# Editing a minibinder against Bacillus subtilis YnaB

The target is YnaB, an uncharacterized protein from Bacillus subtilis. The site draws on its helices, strands and loops, and mixes many acidic side chains with aromatic and aliphatic ones.

Target sequence: MEDATFHFKDPASPQEISDIEQKLGVTFPNDYKEFLLQHNGMEMFDGIEILSLEGIIEYNEVQDFPEGYVLIGYHFDGRYVIDTNKSKNGLGYMLYLDSIDDIEDAINLDSNFEIWFDMLVSLNGTKYWEVNPNLQEYYKLVSE

Starting design, a helical minibinder of 93 residues: SPLTKEESIEKKKLYGRILDRLQEIIDSSNDVSEREFVSLQKNLNKLKEMLPVSKDVKKFGRQLKRFLAYVLEVFRKAGNKEKAKEIKELLAQ

Co-folded model of the target and the binder:
Amino acid sequence: MEDATFHFKDPASPQEISDIEQKLGVTFPNDYKEFLLQHNGMEMFDGIEILSLEGIIEYNEVQDFPEGYVLIGYHFDGRYVIDTNKSKNGLGYMLYLDSIDDIEDAINLDSNFEIWFDMLVSLNGTKYWEVNPNLQEYYKLVSE
Amino acid sequence: SPLTKEESIEKKKLYGRILDRLQEIIDSSNDVSEREFVSLQKNLNKLKEMLPVSKDVKKFGRQLKRFLAYVLEVFRKAGNKEKAKEIKELLAQ
């Protein structure tokens, strides 16, 4: 069994977060900002990464997403994306996007960052939406 | 999507050279895990298969750049500054 590993990064400052929001023209969800205030990025398990704010700027340049979508992580070459249009309306906003796909092919996880993170950690990095869709539906309901 | 036939051919030649160079870079790496290598190789093969039959060359270019961005992060995490620089140069084309 491969080891569960976590590599925590130093906190982002509120100013660093605000600067990136301004550059991207978005408002990040509060739970994601709370994560960044504790860790500006994180590597966990094998192949899972939550990007630092610095990485977000660089790697989002080539995604060519519609306004409001922000790449925030990788799962190997799979991508985790925040839909800030949904988050500002109080809706579950996490998306999973296979390797090279365009945004119209995204899998809607219908959860906020905190729920997504907790599920991923609790299931040792398992893509739970591929294994048990009922768990995804349950967490969608409780995250409201 | 309004590339001329000649522009499309030239873009496909460029992307083919980028894929060839990317294969060389990945093959010469000892600092990625076996799982990462398998994942990188799988996606590289998919792109190689897609290129000759792509009708939307601009879309292919976007797909290639998304993959290159991930490969750049793989090498940056591994601390491989030389390979990260090579990938960044491919992204700039």

Nothing here is measured: every structure and outcome is a computed prediction. Each candidate is made from the incumbent, the best design so far, and compared with it.

## Tyr70Val

Tyr70, on the binder's third helix, rests against target Tyr74, Phe76 and Asp77. Replacing it with valine is predicted to be very harmful. The candidate cannot be placed reliably on the target, so there are no new contacts to read. Valine is probably too short to fill the space the tyrosine occupies.

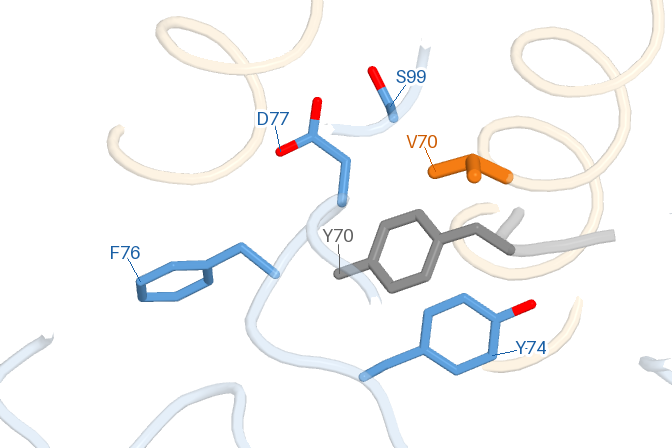
Tyr70Val, with the old side chain in gray, the new one in orange, and target Tyr74, Phe76, Asp77 and Ser99 in blue. Each close-up shows one of several predicted models, with close polar atoms joined by dashes; a bond that most other predictions lack is treated as absent in the text.

## Leu72Trp

Leu72, also on the binder's third helix, touches target Tyr59. Tryptophan here is predicted to be harmless, with no real gain, and the incumbent stays. The ring reaches target Glu58, Tyr59 and Val62, while binder Arg62 loses its salt bridge to target Asp64. Gains and losses may cancel.

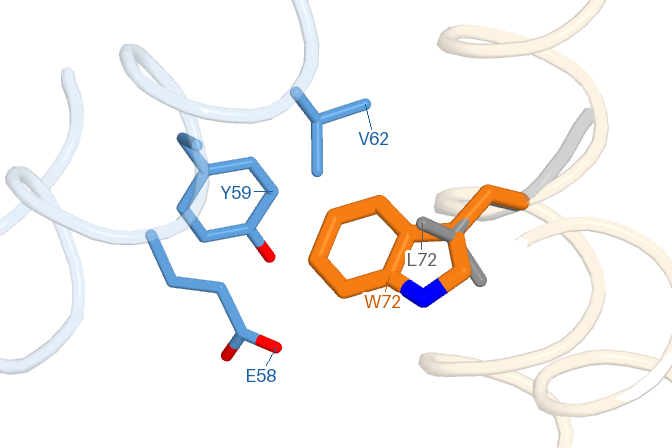
Leu72Trp beside target Glu58, Tyr59 and Val62, with the old binder overlaid on the new pose.

## Arg66Trp

From the third helix, binder Arg66 forms a salt bridge with target Asp102 and hydrogen bonds to the target backbone at Gln63 and Ile100. The edit is predicted to be severely harmful. Tryptophan still makes backbone hydrogen bonds and lies against target Gln63, Arg79 and Ile100 through Asp102, but the salt bridge disappears, as does the one from binder Arg62 to target Asp64. A bulky, neutral ring seems poorly suited to this acidic loop.

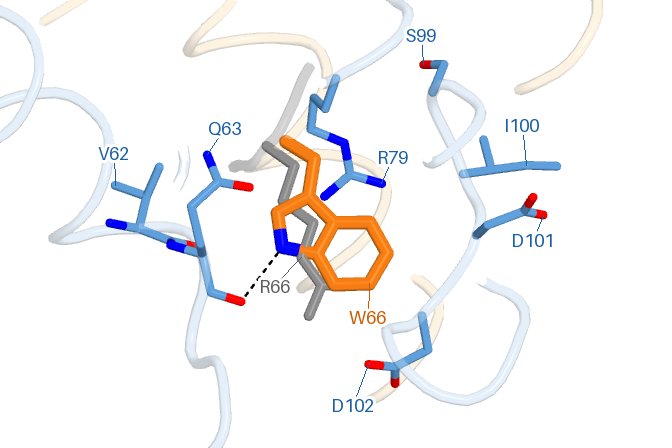
Arg66Trp among target Val62, Gln63, Arg79, Ile100 and Asp102.

## Ala69Phe

Binder Ala69, on the third helix, only grazes target Tyr59, Val62 and Tyr74. Enlarging it to phenylalanine is predicted to be harmful. The ring presses on target Glu58, Tyr59 and Val62, but binder Leu72 loses its contact with Tyr59, and binder Arg66 loses its hydrogen bond to the target backbone at Ile100. The added bulk probably crowds its neighbors away.

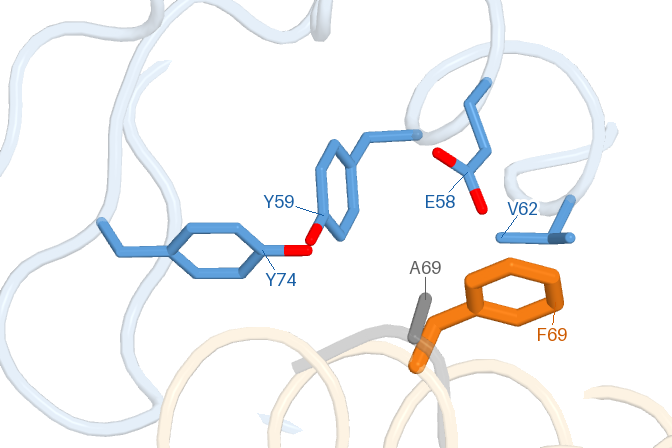
Ala69Phe facing target Glu58, Tyr59, Val62 and Tyr74.

## Ser33Glu, Asn43Leu and Tyr70Val

In the binder, loop residue Ser33 has no lasting target contact, Asn43 on the second helix hydrogen bonds to target Asp77, and Tyr70 lies against target Tyr74, Phe76 and Asp77. Together these edits are predicted to be very harmful.

The binder shifts position. Its Glu33 sits near the like charge of target Asp46, Leu43 meets target Asp98 and Ile100, and Val70 keeps only target Asp77. Since Tyr70Val is very harmful alone, it could account for the result, though the other edits may contribute.

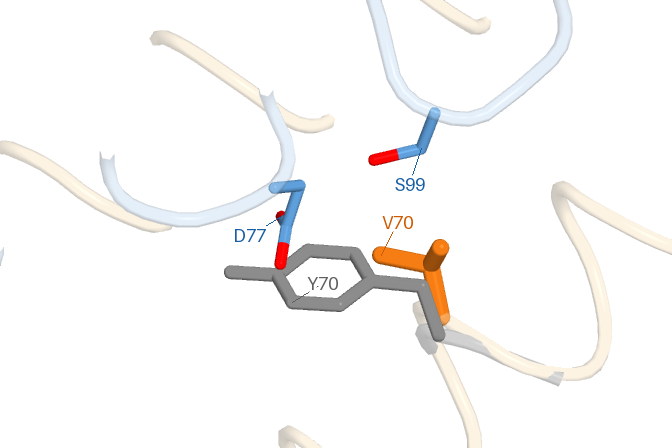
Tyr70Val near target Asp77 and Ser99, with the old binder overlaid on the new pose.

## Glu73Leu

Binder Glu73, on the third helix, touches target Glu49, Leu51, Tyr59 and Tyr74 and hydrogen bonds to Tyr59. Leucine is predicted to be helpful, and this candidate becomes the incumbent. It gives up the hydrogen bond but stays against target Glu49 and both tyrosines. The likely benefit is the removal of a negative charge from beside Glu49.

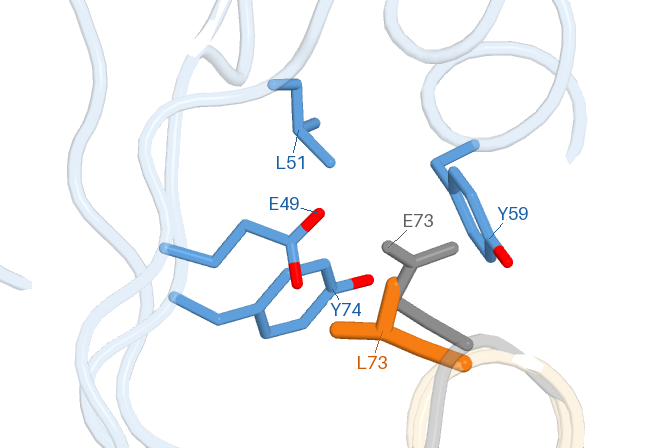
Glu73Leu with target Glu49, Leu51, Tyr59 and Tyr74.

## Arg66Lys

Binder Arg66 now hydrogen bonds to the target backbone at Asp101 as well as Gln63 and Ile100, and still pairs with target Asp102. The swap to lysine is predicted to be harmless but no better, so it is not kept. Lysine loses the backbone bonds and preserves the salt bridge, suggesting that a positive charge can suffice in this background.

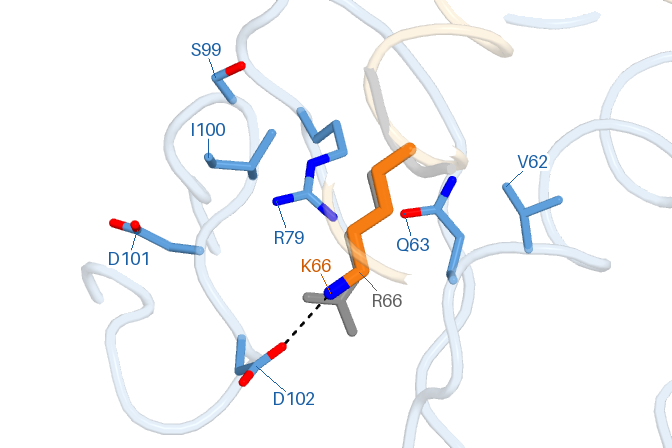
Arg66Lys among target Gln63, Arg79, Ile100, Asp101 and Asp102.

## Asn43Phe

Asn43, on the binder's second helix, hydrogen bonds to target Asp77. Phenylalanine is predicted to be neutral, leaving the incumbent in place. The ring lies against target Asp77, Ser99 and Ile100, and that added surface may just offset the lost hydrogen bond and some lost contacts at binder Arg66.

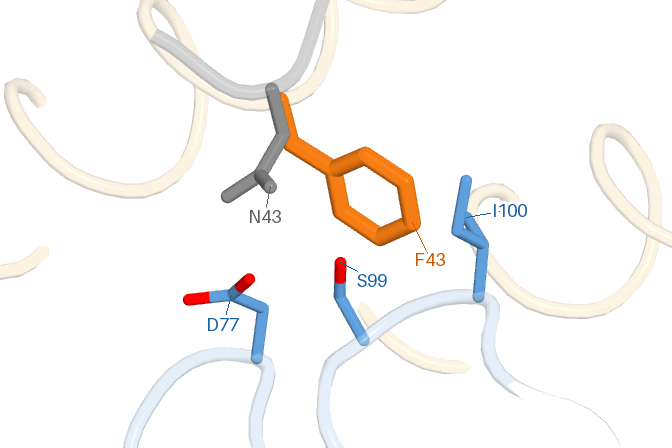
Asn43Phe beside target Asp77, Ser99 and Ile100.

## Arg35His

Binder Arg35, on the second helix, forms a salt bridge with target Asp46 and leans on target Phe76. This edit is predicted to be harmless, without enough change to be carried forward. Histidine leaves Phe76 and hydrogen bonds to Asp46, so the salt bridge appears dispensable.

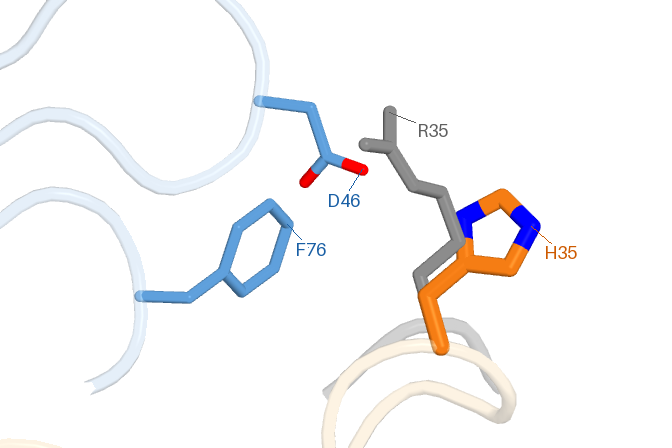
Arg35His with target Asp46 and Phe76.

## Arg76Glu

On the third helix, binder Arg76 pairs with target Glu58 and hydrogen bonds to target Tyr59. Reversing its charge is predicted to be harmful. Glutamate keeps the hydrogen bond but brings a negative charge close to Glu58, probably turning attraction into repulsion.

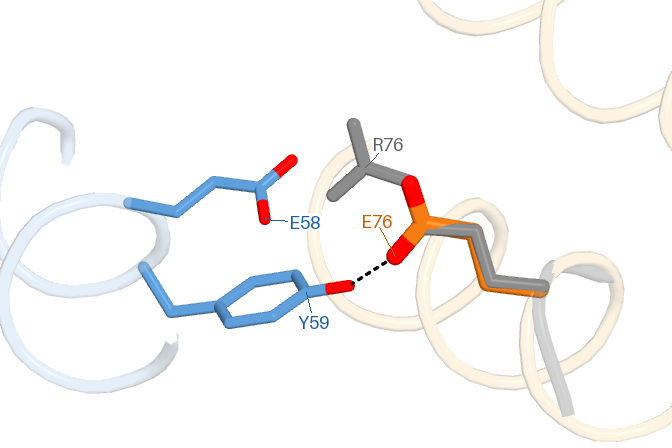
Arg76Glu facing target Glu58 and Tyr59.

## Arg35Ser

This candidate shortens binder Arg35, the partner of target Asp46 and Phe76, to serine. The effect is predicted to be neutral, and the incumbent stands. Serine hydrogen bonds to Asp46 and still touches Phe76, which suggests that a long side chain is unnecessary here.

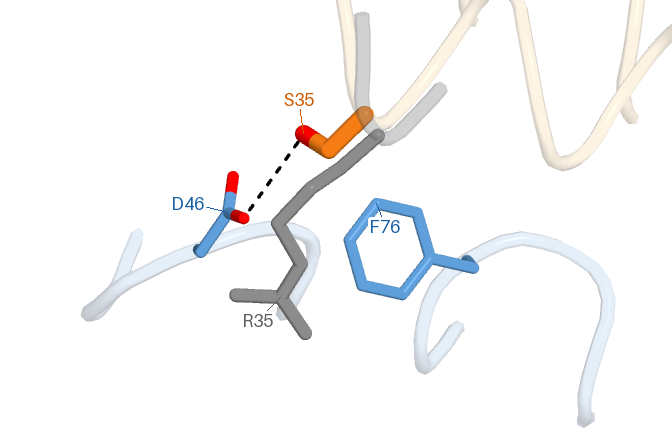
Arg35Ser beside target Asp46 and Phe76.

## Arg35Ala

Alanine now replaces binder Arg35, which contacts target Asp46 and Phe76. The edit is predicted to be harmless, but it offers no advantage and is not kept. Only the Phe76 contact remains at this position. Taken with histidine and serine, this implies that its polar link to Asp46 contributes little.

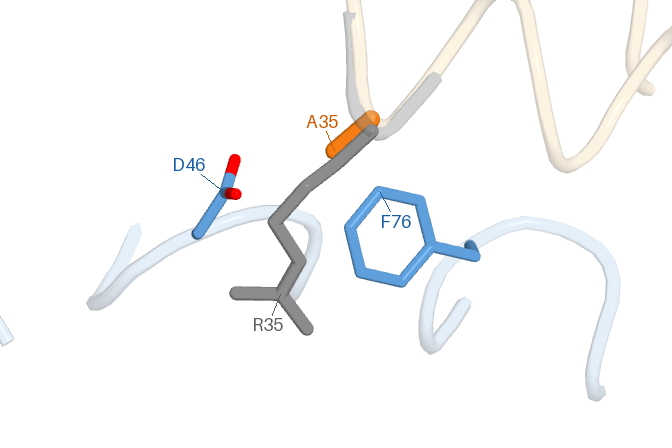
Arg35Ala near target Asp46 and Phe76.

## Lys59Asn

In the incumbent, binder Lys59 on the third helix makes only glancing contact with target Asp102. Asparagine is predicted to be slightly helpful, and it joins Leu73 in a new incumbent. Its own contact with Asp102 is just as faint. Elsewhere, binder Asn43 gains a hydrogen bond to target Ser99, while binder Arg62 loses a salt bridge to Asp102. The contacts do not clearly explain the small gain.

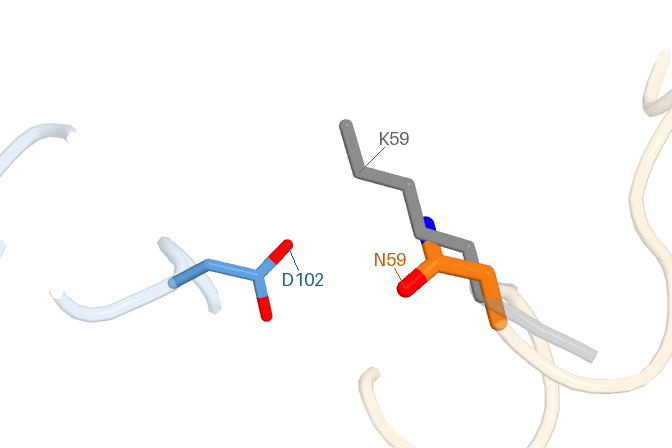
Lys59Asn near target Asp102.

## Arg66Lys alongside Asn59

Binder Arg66 here pairs with target Asp102 and hydrogen bonds to the target backbone at Gln63 and Ile100. In this background, lysine is predicted to be harmful. It again keeps the salt bridge and loses the backbone bonds. Those bonds may matter more once the binder's Lys59 is gone, but the contacts leave the difference from the earlier neutral result unresolved.

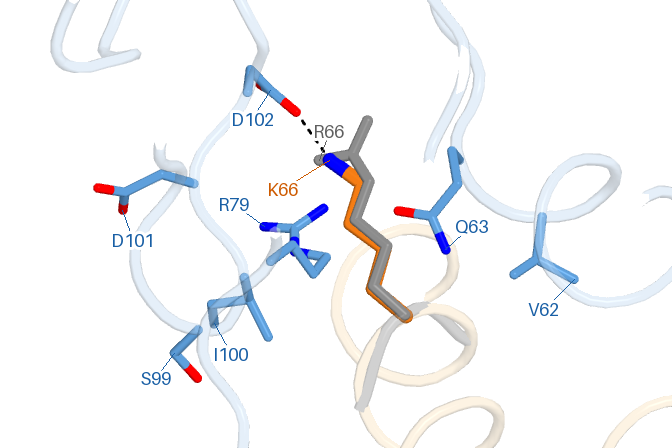
Arg66Lys with target Gln63, Arg79, Ile100 and Asp102.

## Leu14Lys, Gln41Lys and Leu73Gln

Binder Leu14 and Gln41, on the first and second helices, make no consistent contact with the target, whereas Leu73 sits against target Glu49, Tyr59 and Tyr74. The combination is predicted to be helpful, and all three edits pass into the incumbent.

Gln73 stays against both tyrosines and hydrogen bonds to target Glu49, plausibly because a neutral amide can donate to the carboxylate without repelling it. Neither lysine settles on the target, though added positive charge could favor an acidic partner from a distance. No single edit can be given the credit.

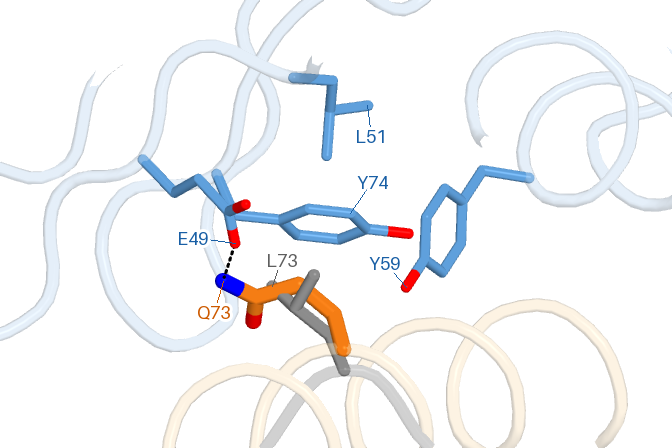
Leu73Gln among target Glu49, Leu51, Tyr59 and Tyr74.

## Arg35Trp, Arg62Asn and Tyr70Phe

Binder Arg35 now leans on target Phe76, Arg62 on the third helix forms a salt bridge with target Asp64, and Tyr70 touches target Tyr74, Phe76 and Asp77. Changing all three is predicted to be very harmful.

Trp35 and Phe70 keep the same partners, while Asn62 trades the salt bridge for a hydrogen bond. Losing two positive charges, losing the tyrosine hydroxyl or adding the bulk of tryptophan could each matter, and this candidate cannot separate them.

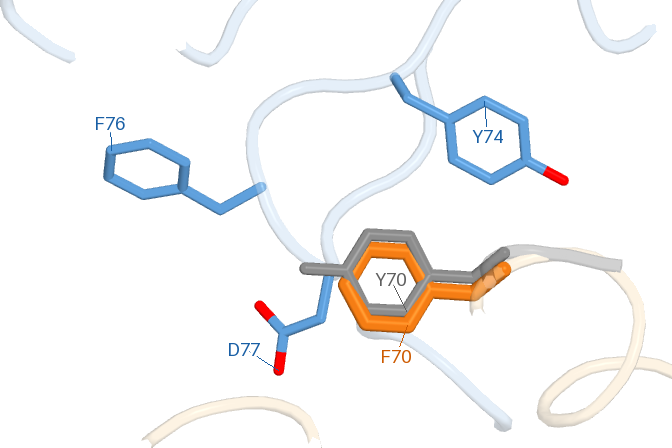
Tyr70Phe beside target Tyr74, Phe76 and Asp77.

## The final design

The best design overall carries Leu14Lys, Gln41Lys, Lys59Asn and Glu73Gln, the last reached by way of leucine. It is predicted to be far better than the start, and its interface is modelled with confidence.

Final sequence: SPLTKEESIEKKKKYGRILDRLQEIIDSSNDVSEREFVSLKKNLNKLKEMLPVSKDVKNFGRQLKRFLAYVLQVFRKAGNKEKAKEIKELLAQ

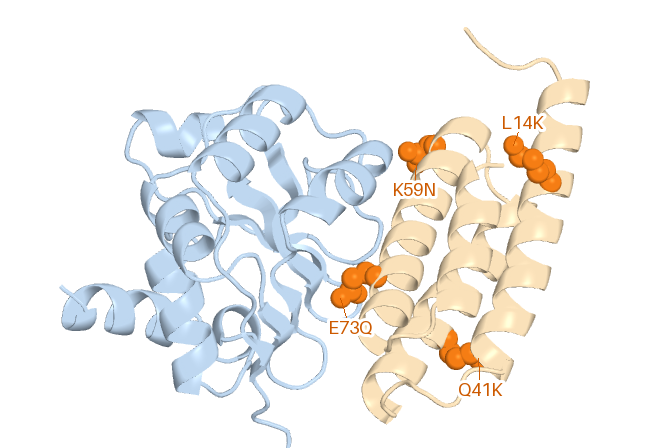
The final complex, with the target in pale blue, the binder in pale orange and the side chains that differ from the start as orange spheres.

## What YnaB wants from a binder

The predictions favor an interface carried mainly by the binder's third helix. They favor tyrosine at position 70 against target Tyr74, Phe76 and Asp77, arginine at 66 to engage both target Asp102 and the nearby backbone, and arginine at 76 opposite target Glu58. At binder position 73 they favor an uncharged side chain beside target Glu49: leucine helps alone, and glutamine appears in the best design together with two added lysines.

Other binder positions look more forgiving. Position 35 accepts histidine, serine or alanine, 43 accepts phenylalanine and 72 accepts tryptophan, all without predicted gain, while asparagine is slightly preferred to lysine at 59.

The predictions disfavor acidic residues at binder positions 73 and 76, valine at 70, and bulky rings at 66 or 69. Even lysine is an unreliable substitute at 66. Across these candidates, matching the target's charges appears to count for more than adding bulk.